# Designing a minibinder against a Pseudomonadota heme-binding protein

A protein surface that mixes hydrophobic side chains, charged groups and exposed backbone poses an awkward chemical problem. A binder displaces water from whatever it covers, so each polar group it buries needs compensation, and each side chain has to fit the space available. The site here, formed by helices and loops of a heme-binding protein from Pseudomonadota, is such a surface.

Target sequence: MAETEQFLKLTHEGALTALNAGITKAAEMNQPQCISIVDNGGNLLAFIRMNGAFHMSMETSIRKARTAACYGDPSGGLMEGVDIKLAIGTDGQRINLPGGLPIIVDGHCIGGVGVGSGTGEQDREVAAAAIAAIPSSMSF

Starting minibinder, 65 residues: MEEKIREFAELIVKYVFKEKEEPNQSHADEALEVSLAYAKKNFGWSVDDLERYAEVFYEVFEESQ

All structures and binding effects below are computed predictions, not measurements. Each design adds one mutation to the incumbent, meaning the best design so far, and is compared with it.

## E30S

Replacing the binder's E30, in helix 2, with serine lowers predicted affinity. The mutation removes a negative charge and shortens the side chain, but neither version can be placed reliably on the target, so contacts cannot explain the difference. The starting design remains the incumbent.

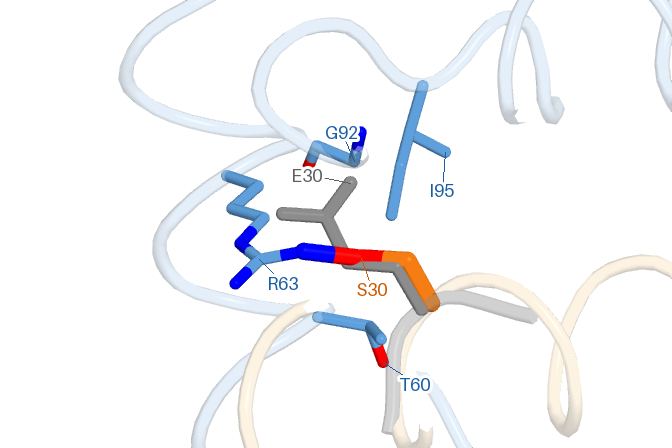
E30S, with the old binder laid onto the new pose, showing the old side chain in gray, the new one in orange and target residues T60, R63, G92 and I95 in blue. Only one of the repeated predictions is pictured each time, with dashes for its possible hydrogen bonds; the discussion ignores those that don't recur across predictions.

## H27Q

The modelled interaction gets weaker with H27Q, also in helix 2. Glutamine can hydrogen bond much as histidine does, though it has no ring. The binding geometry is again uncertain both before and after, which leaves the cause open. H27 stays.

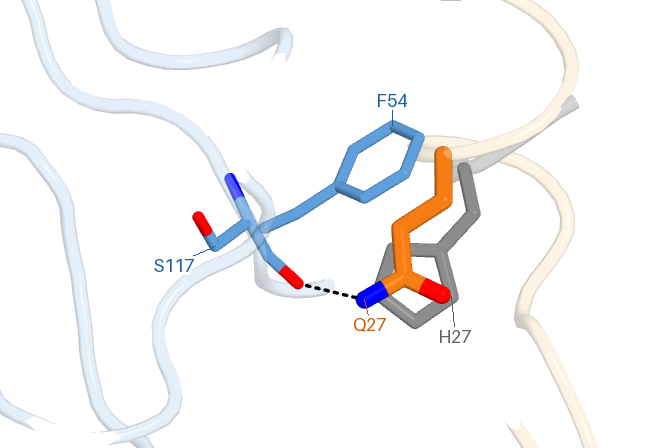
H27Q beside target residues F54 and S117.

## A37L

A37L, further along helix 2, raises predicted affinity. The binder now takes up a well-defined position, with L37 resting against the target's loop residues D91 and G92. Glycine leaves its backbone accessible, and leucine plausibly reaches a surface there that alanine is too short to cover. This design becomes the incumbent.

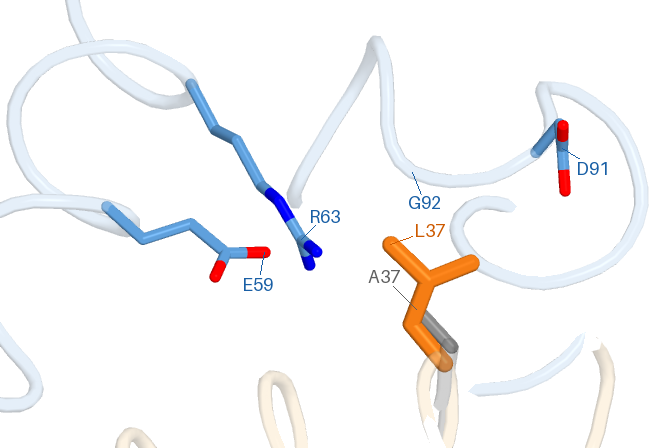
A37L with the target's E59, R63, D91 and G92.

## H27Q in the L37 background

With L37 in place, H27Q gives lower predicted affinity. The binder's H27 lies against target F54 and S117 and hydrogen bonds to the S117 backbone. Glutamine preserves that bond and the F54 contact, but loses the packing against S117.

Elsewhere, binder E33 loses its salt bridge and backbone hydrogen bond to target R63, while binder S26 switches backbone partners from target G120 to G118. The flat histidine ring may help seat the helix, and it is retained.

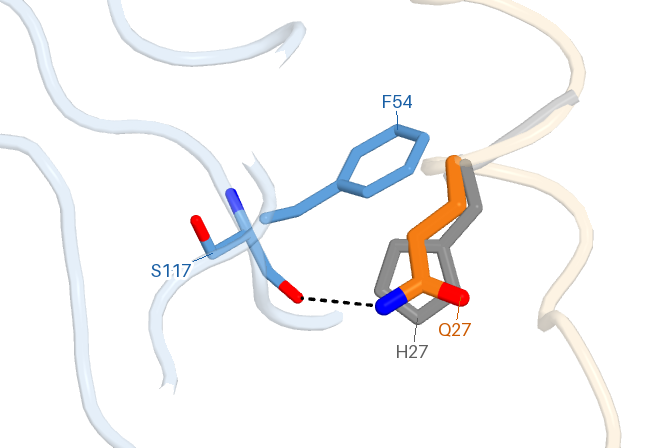
H27Q in the L37 background, near target F54 and S117.

## L36P

Proline in place of L36 makes the modelled interaction much weaker. The binder's leucine touches target I84, whereas the mutant has no dependable placement at all. Proline lacks the backbone NH that a helix uses for hydrogen bonding, so distortion of helix 2 probably adds to the loss of a hydrophobic contact. The incumbent keeps L36.

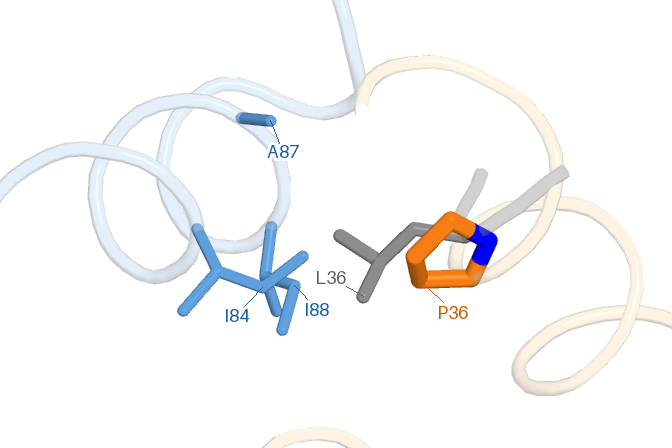
L36P alongside target I84, A87 and I88.

## S26E

Predicted affinity falls with S26E, near the start of helix 2. Serine sits against target T119 and hydrogen bonds to the backbone of target G120. Glutamate trades these contacts for a salt bridge with the target's K64, which also brings it near the negatively charged target D123. The new ion pair apparently cannot pay for that repulsion and the lost close fit, so S26 stays.

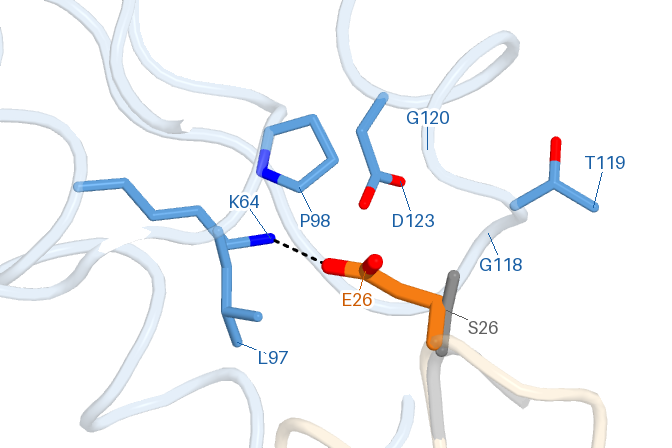
S26E among target residues including K64, G118, T119, G120 and D123.

## E33Y

The modelled interaction gets stronger when E33, in helix 2, becomes tyrosine. Glutamate contacts target I95 and holds target R63 through a salt bridge and a backbone hydrogen bond. Tyrosine gives up those polar links and settles against the target's I84, A87, I95 and L97. Covering this hydrophobic patch with a broad ring is the likely benefit.

The surroundings adjust too. Binder E30 and K40 gain hydrogen bonds to the backbones of target S57 and I88, respectively, and binder L37 now reaches target R63, while binder A54 leaves target I84. Y33 is carried forward.

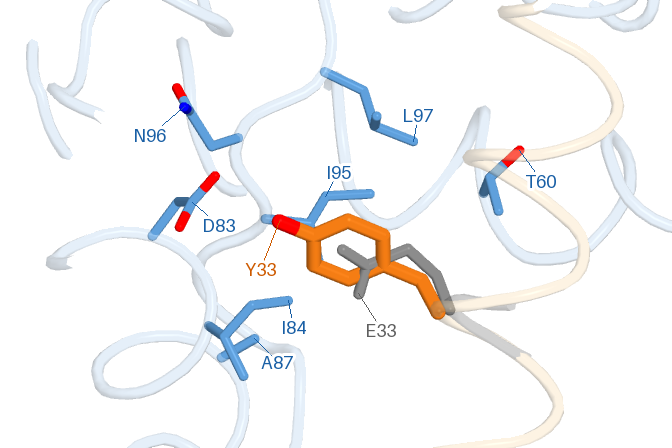
E33Y with target residues including I84, A87, I95, N96 and L97.

## A31S

A31S leaves predicted affinity essentially unchanged. This helix 2 alanine only grazes target M56, and serine makes similarly faint contact with target F54 and M56. Binder E30 loses its hydrogen bond to the target's S57 backbone, with no evident net cost. Either small residue seems acceptable, and the incumbent keeps alanine.

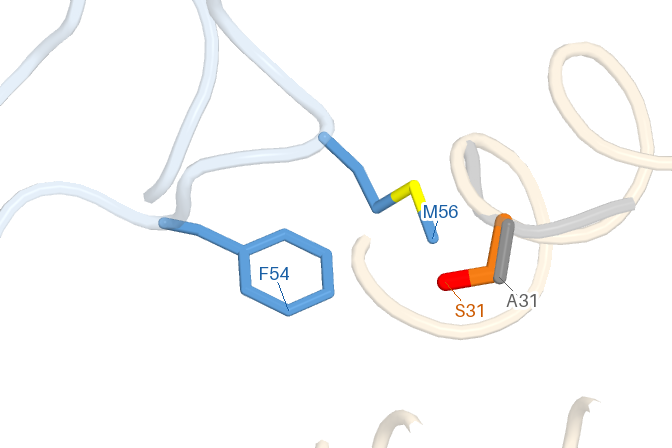
A31S next to the target's F54 and M56.

## L37Y

Predicted affinity is much lower with L37Y. Leucine fits against target R63, D91 and G92, and of these tyrosine retains only D91. A new contact between binder E30 and target F54 does not compensate. The long, rigid aromatic side chain probably has the wrong shape for this spot, so L37 remains.

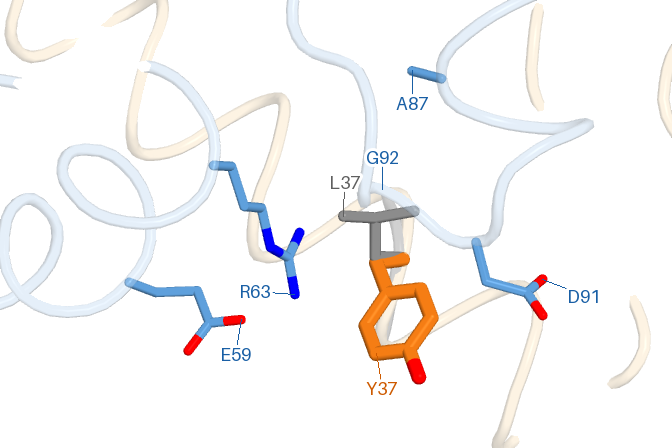
L37Y with target E59, R63, A87, D91 and G92.

## E30Q

E30Q weakens the modelled interaction sharply. In the incumbent, E30 nestles against target S57 and T60, hydrogen bonds to both side chains and to the S57 backbone, and forms a salt bridge with target K64. With glutamine, the binder can no longer be positioned with confidence.

Because the two side chains are nearly the same size, the result points to the carboxylate itself. Its charge and its ability to accept hydrogen bonds appear to outweigh any repulsion from nearby target D123. E30 is kept.

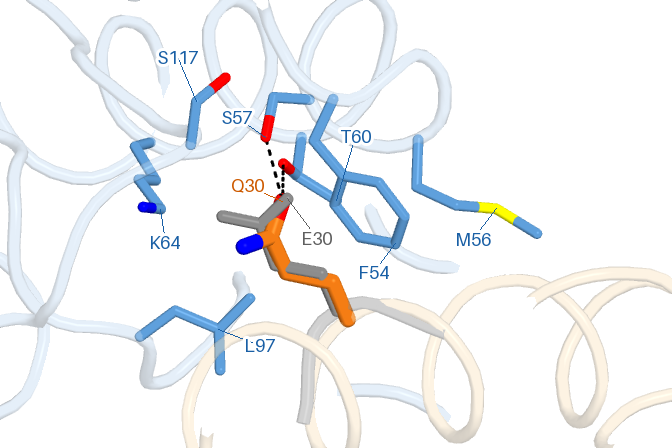
E30Q amid target residues including S57, T60, K64 and S117.

## E51L

In helix 3, E51L yields higher predicted affinity. Glutamate lies against target K85 and forms a salt bridge with it. Leucine loses the ion pair but still touches K85 and adds target I84 and I88, while binder Y33 gives up its I84 contact.

An exposed salt bridge often contributes little because water competes for both charges, so covering the isoleucines may simply be worth more. L51 joins the incumbent.

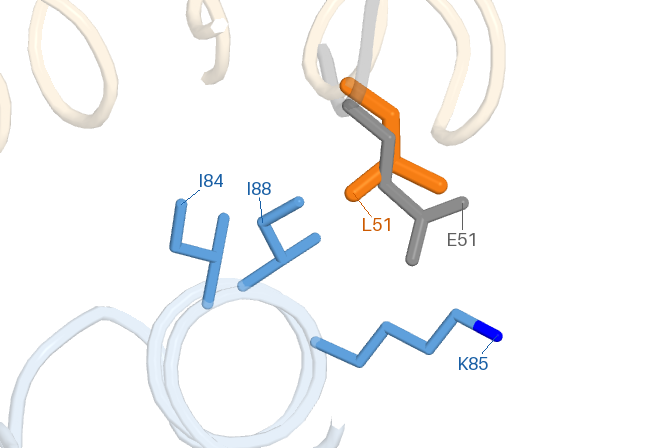
E51L facing target I84, K85 and I88.

## L51Y

Changing that leucine to tyrosine makes the modelled interaction weaker. Both residues contact target I84, K85 and I88, and binder Y33 even regains I84, so the contacts do not explain the result. Ring shape or the polar hydroxyl could be responsible. Leucine stays.

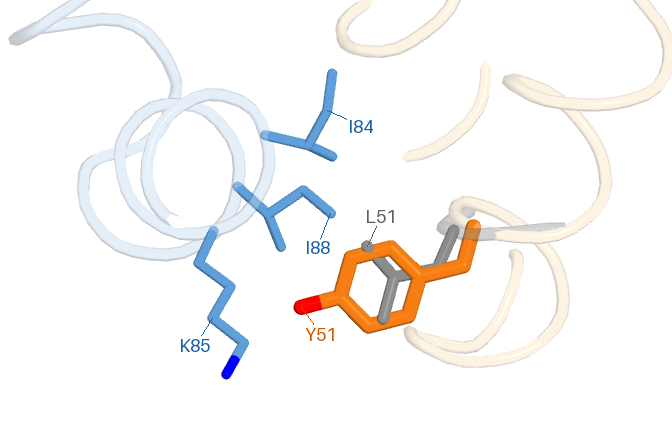
L51Y beside the target's I84, K85 and I88.

## L37T

L37T lowers predicted affinity. Threonine hydrogen bonds to target R63 but loses leucine's packing against target R63, D91 and G92. Binder E30 gains contact with target F54 and a hydrogen bond to the target's S117 backbone, and binder Y33 picks up target I84, yet these are not enough. Threonine is probably too short, and its beta branching is also less suited to a helix. The incumbent is unchanged.

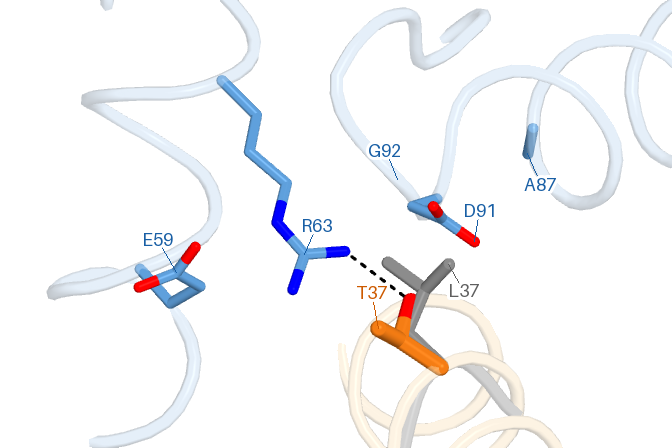
L37T near target E59, R63, A87, D91 and G92.

## E21G

The modelled interaction strengthens with E21G, in the loop between helices 1 and 2. Neither residue makes a lasting contact with the target, so the effect appears indirect. Binder Y15 now meets target M56, and binder E19 meets target F54 and hydrogen bonds to the target's H55 backbone. In exchange, binder V16 and F17 lose their respective contacts with target M56 and F54, and binder E30 loses its bond to the target's S57 backbone.

Glycine allows backbone angles that other residues disfavor, which may let the end of helix 1 settle differently. G21 is carried forward.

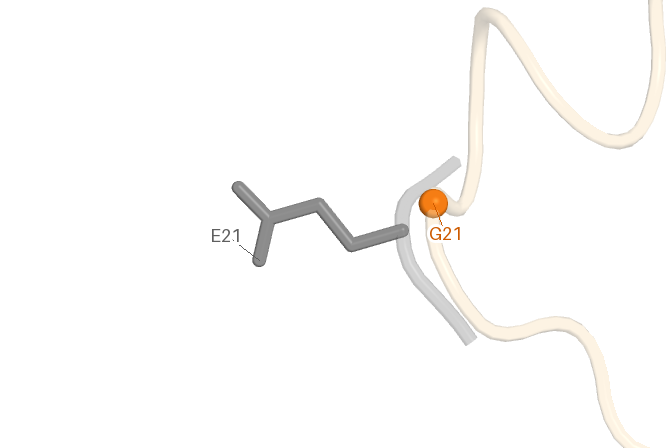
E21G in the binder's loop, with no target residue close enough to be drawn.

## L37D

With aspartate replacing L37, predicted affinity is lower. D37 forms a salt bridge with target R63, at the price of leucine's fit against target R63, D91 and G92. Binder K41 also ends up near the like-charged R63, and binder V34 loses target E59.

Binder Y33 gains a hydrogen bond to the target's N96 backbone and binder L36 touches target I84, but charge pairing still seems a poor substitute for nonpolar coverage here. L37 is retained.

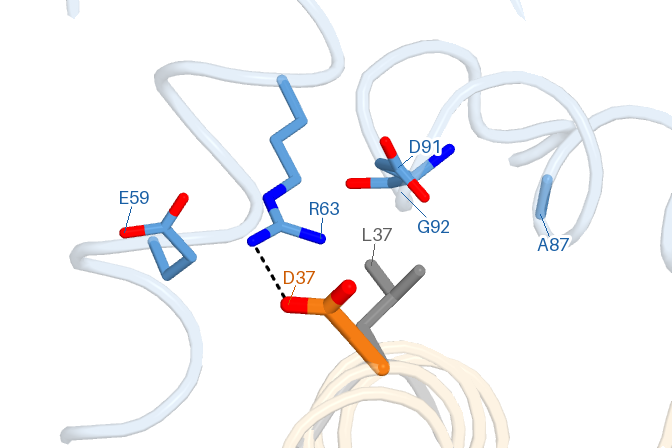
L37D with the target's E59, R63, A87, D91 and G92.

## L37H

A far weaker modelled interaction follows from L37H. Histidine still touches target R63 and D91 and adds a hydrogen bond to the D91 backbone, but it loses target G92. Those changes alone hardly explain so large a drop. As with tyrosine, a rigid ring bearing polar atoms may sit poorly where leucine fits, and leucine stays.

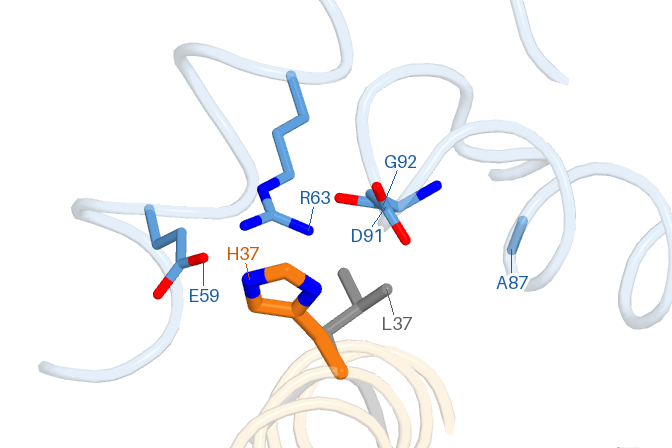
L37H alongside target E59, R63, A87, D91 and G92.

## N24L

Predicted affinity rises with N24L, in the loop before helix 2. Asparagine only brushes target G118 and T119, whereas leucine lies snugly against both. Binder S26 moves its hydrogen bond from the backbone of target G120 to that of G118, binder E30 recovers its bond to the target's S57 backbone, and binder D29 loses target L97.

Leucine probably covers this glycine-rich loop without the cost of stripping water from an amide. This design becomes the incumbent.

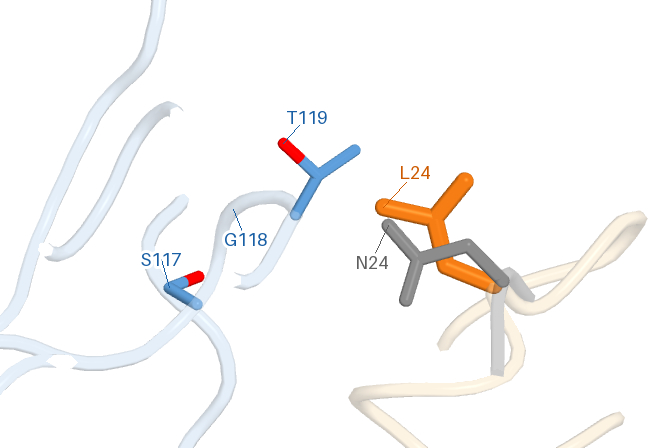
N24L beside target S117, G118 and T119.

## E30W

E30W makes predicted affinity much lower. The incumbent's glutamate hydrogen bonds to the side chains of target S57 and T60 and the backbones of target S57 and S117, and pairs with target K64. The tryptophan design has no reliable binding geometry. A bulky, uncharged indole cannot reproduce that network and probably does not fit, so E30 remains.

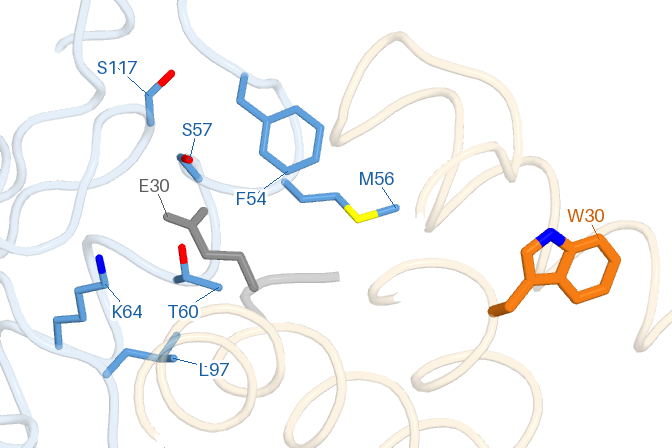
E30W, with the variant laid onto the earlier design's pose, among target residues including S57, T60, K64, L97 and S117.

## E21G, N24L, E33Y, A37L and E51L together

The best design in the series carries these five mutations. Its predicted affinity is much higher than that of the starting design, and its interface is modelled with confidence.

Final sequence: MEEKIREFAELIVKYVFKEKGEPLQSHADEALYVSLLYAKKNFGWSVDDLLRYAEVFYEVFEESQ

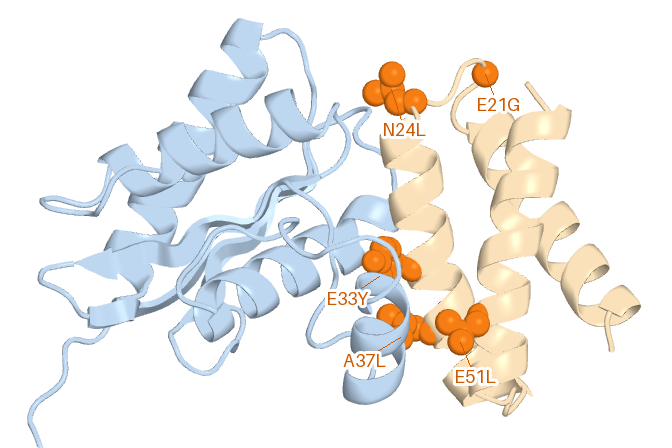
The whole final complex, with the target in pale blue, the binder in pale orange and the side chains that differ from the start as orange spheres.

## What this target wants from a binder

The predictions favor a helix that presents one charged anchor with close packing on either side. The anchor is binder E30, whose carboxylate engages target S57, T60, K64 and the S117 backbone. Beside it, the binder's small S26 and ring-bearing H27 hydrogen bond to the backbone of the target's S117–G118 stretch.

For packing, the models prefer tyrosine at binder position 33, over target I84, A87, I95 and L97. They favor leucine at binder position 37 against target R63, D91 and G92, at 51 against target I84 and K85, and at 24 against target G118 and T119. Glycine at binder position 21 seems to help indirectly, and either alanine or serine serves at 31. In the final model, binder V16, E19 and K20 also gather around target F54, and binder L36, K40 and L50 around target I88, although the value of those individual contacts is untested.

The predictions argue against replacing the binder's E30, even with glutamine, and against proline at 36, glutamate at 26, glutamine at 27 and tyrosine at 51. At binder position 37, short or polar side chains lower predicted affinity, and the rings of tyrosine and histidine lower it greatly. At both 26 and 37, a new salt bridge does not make up for losing a side chain that fits the modelled surface.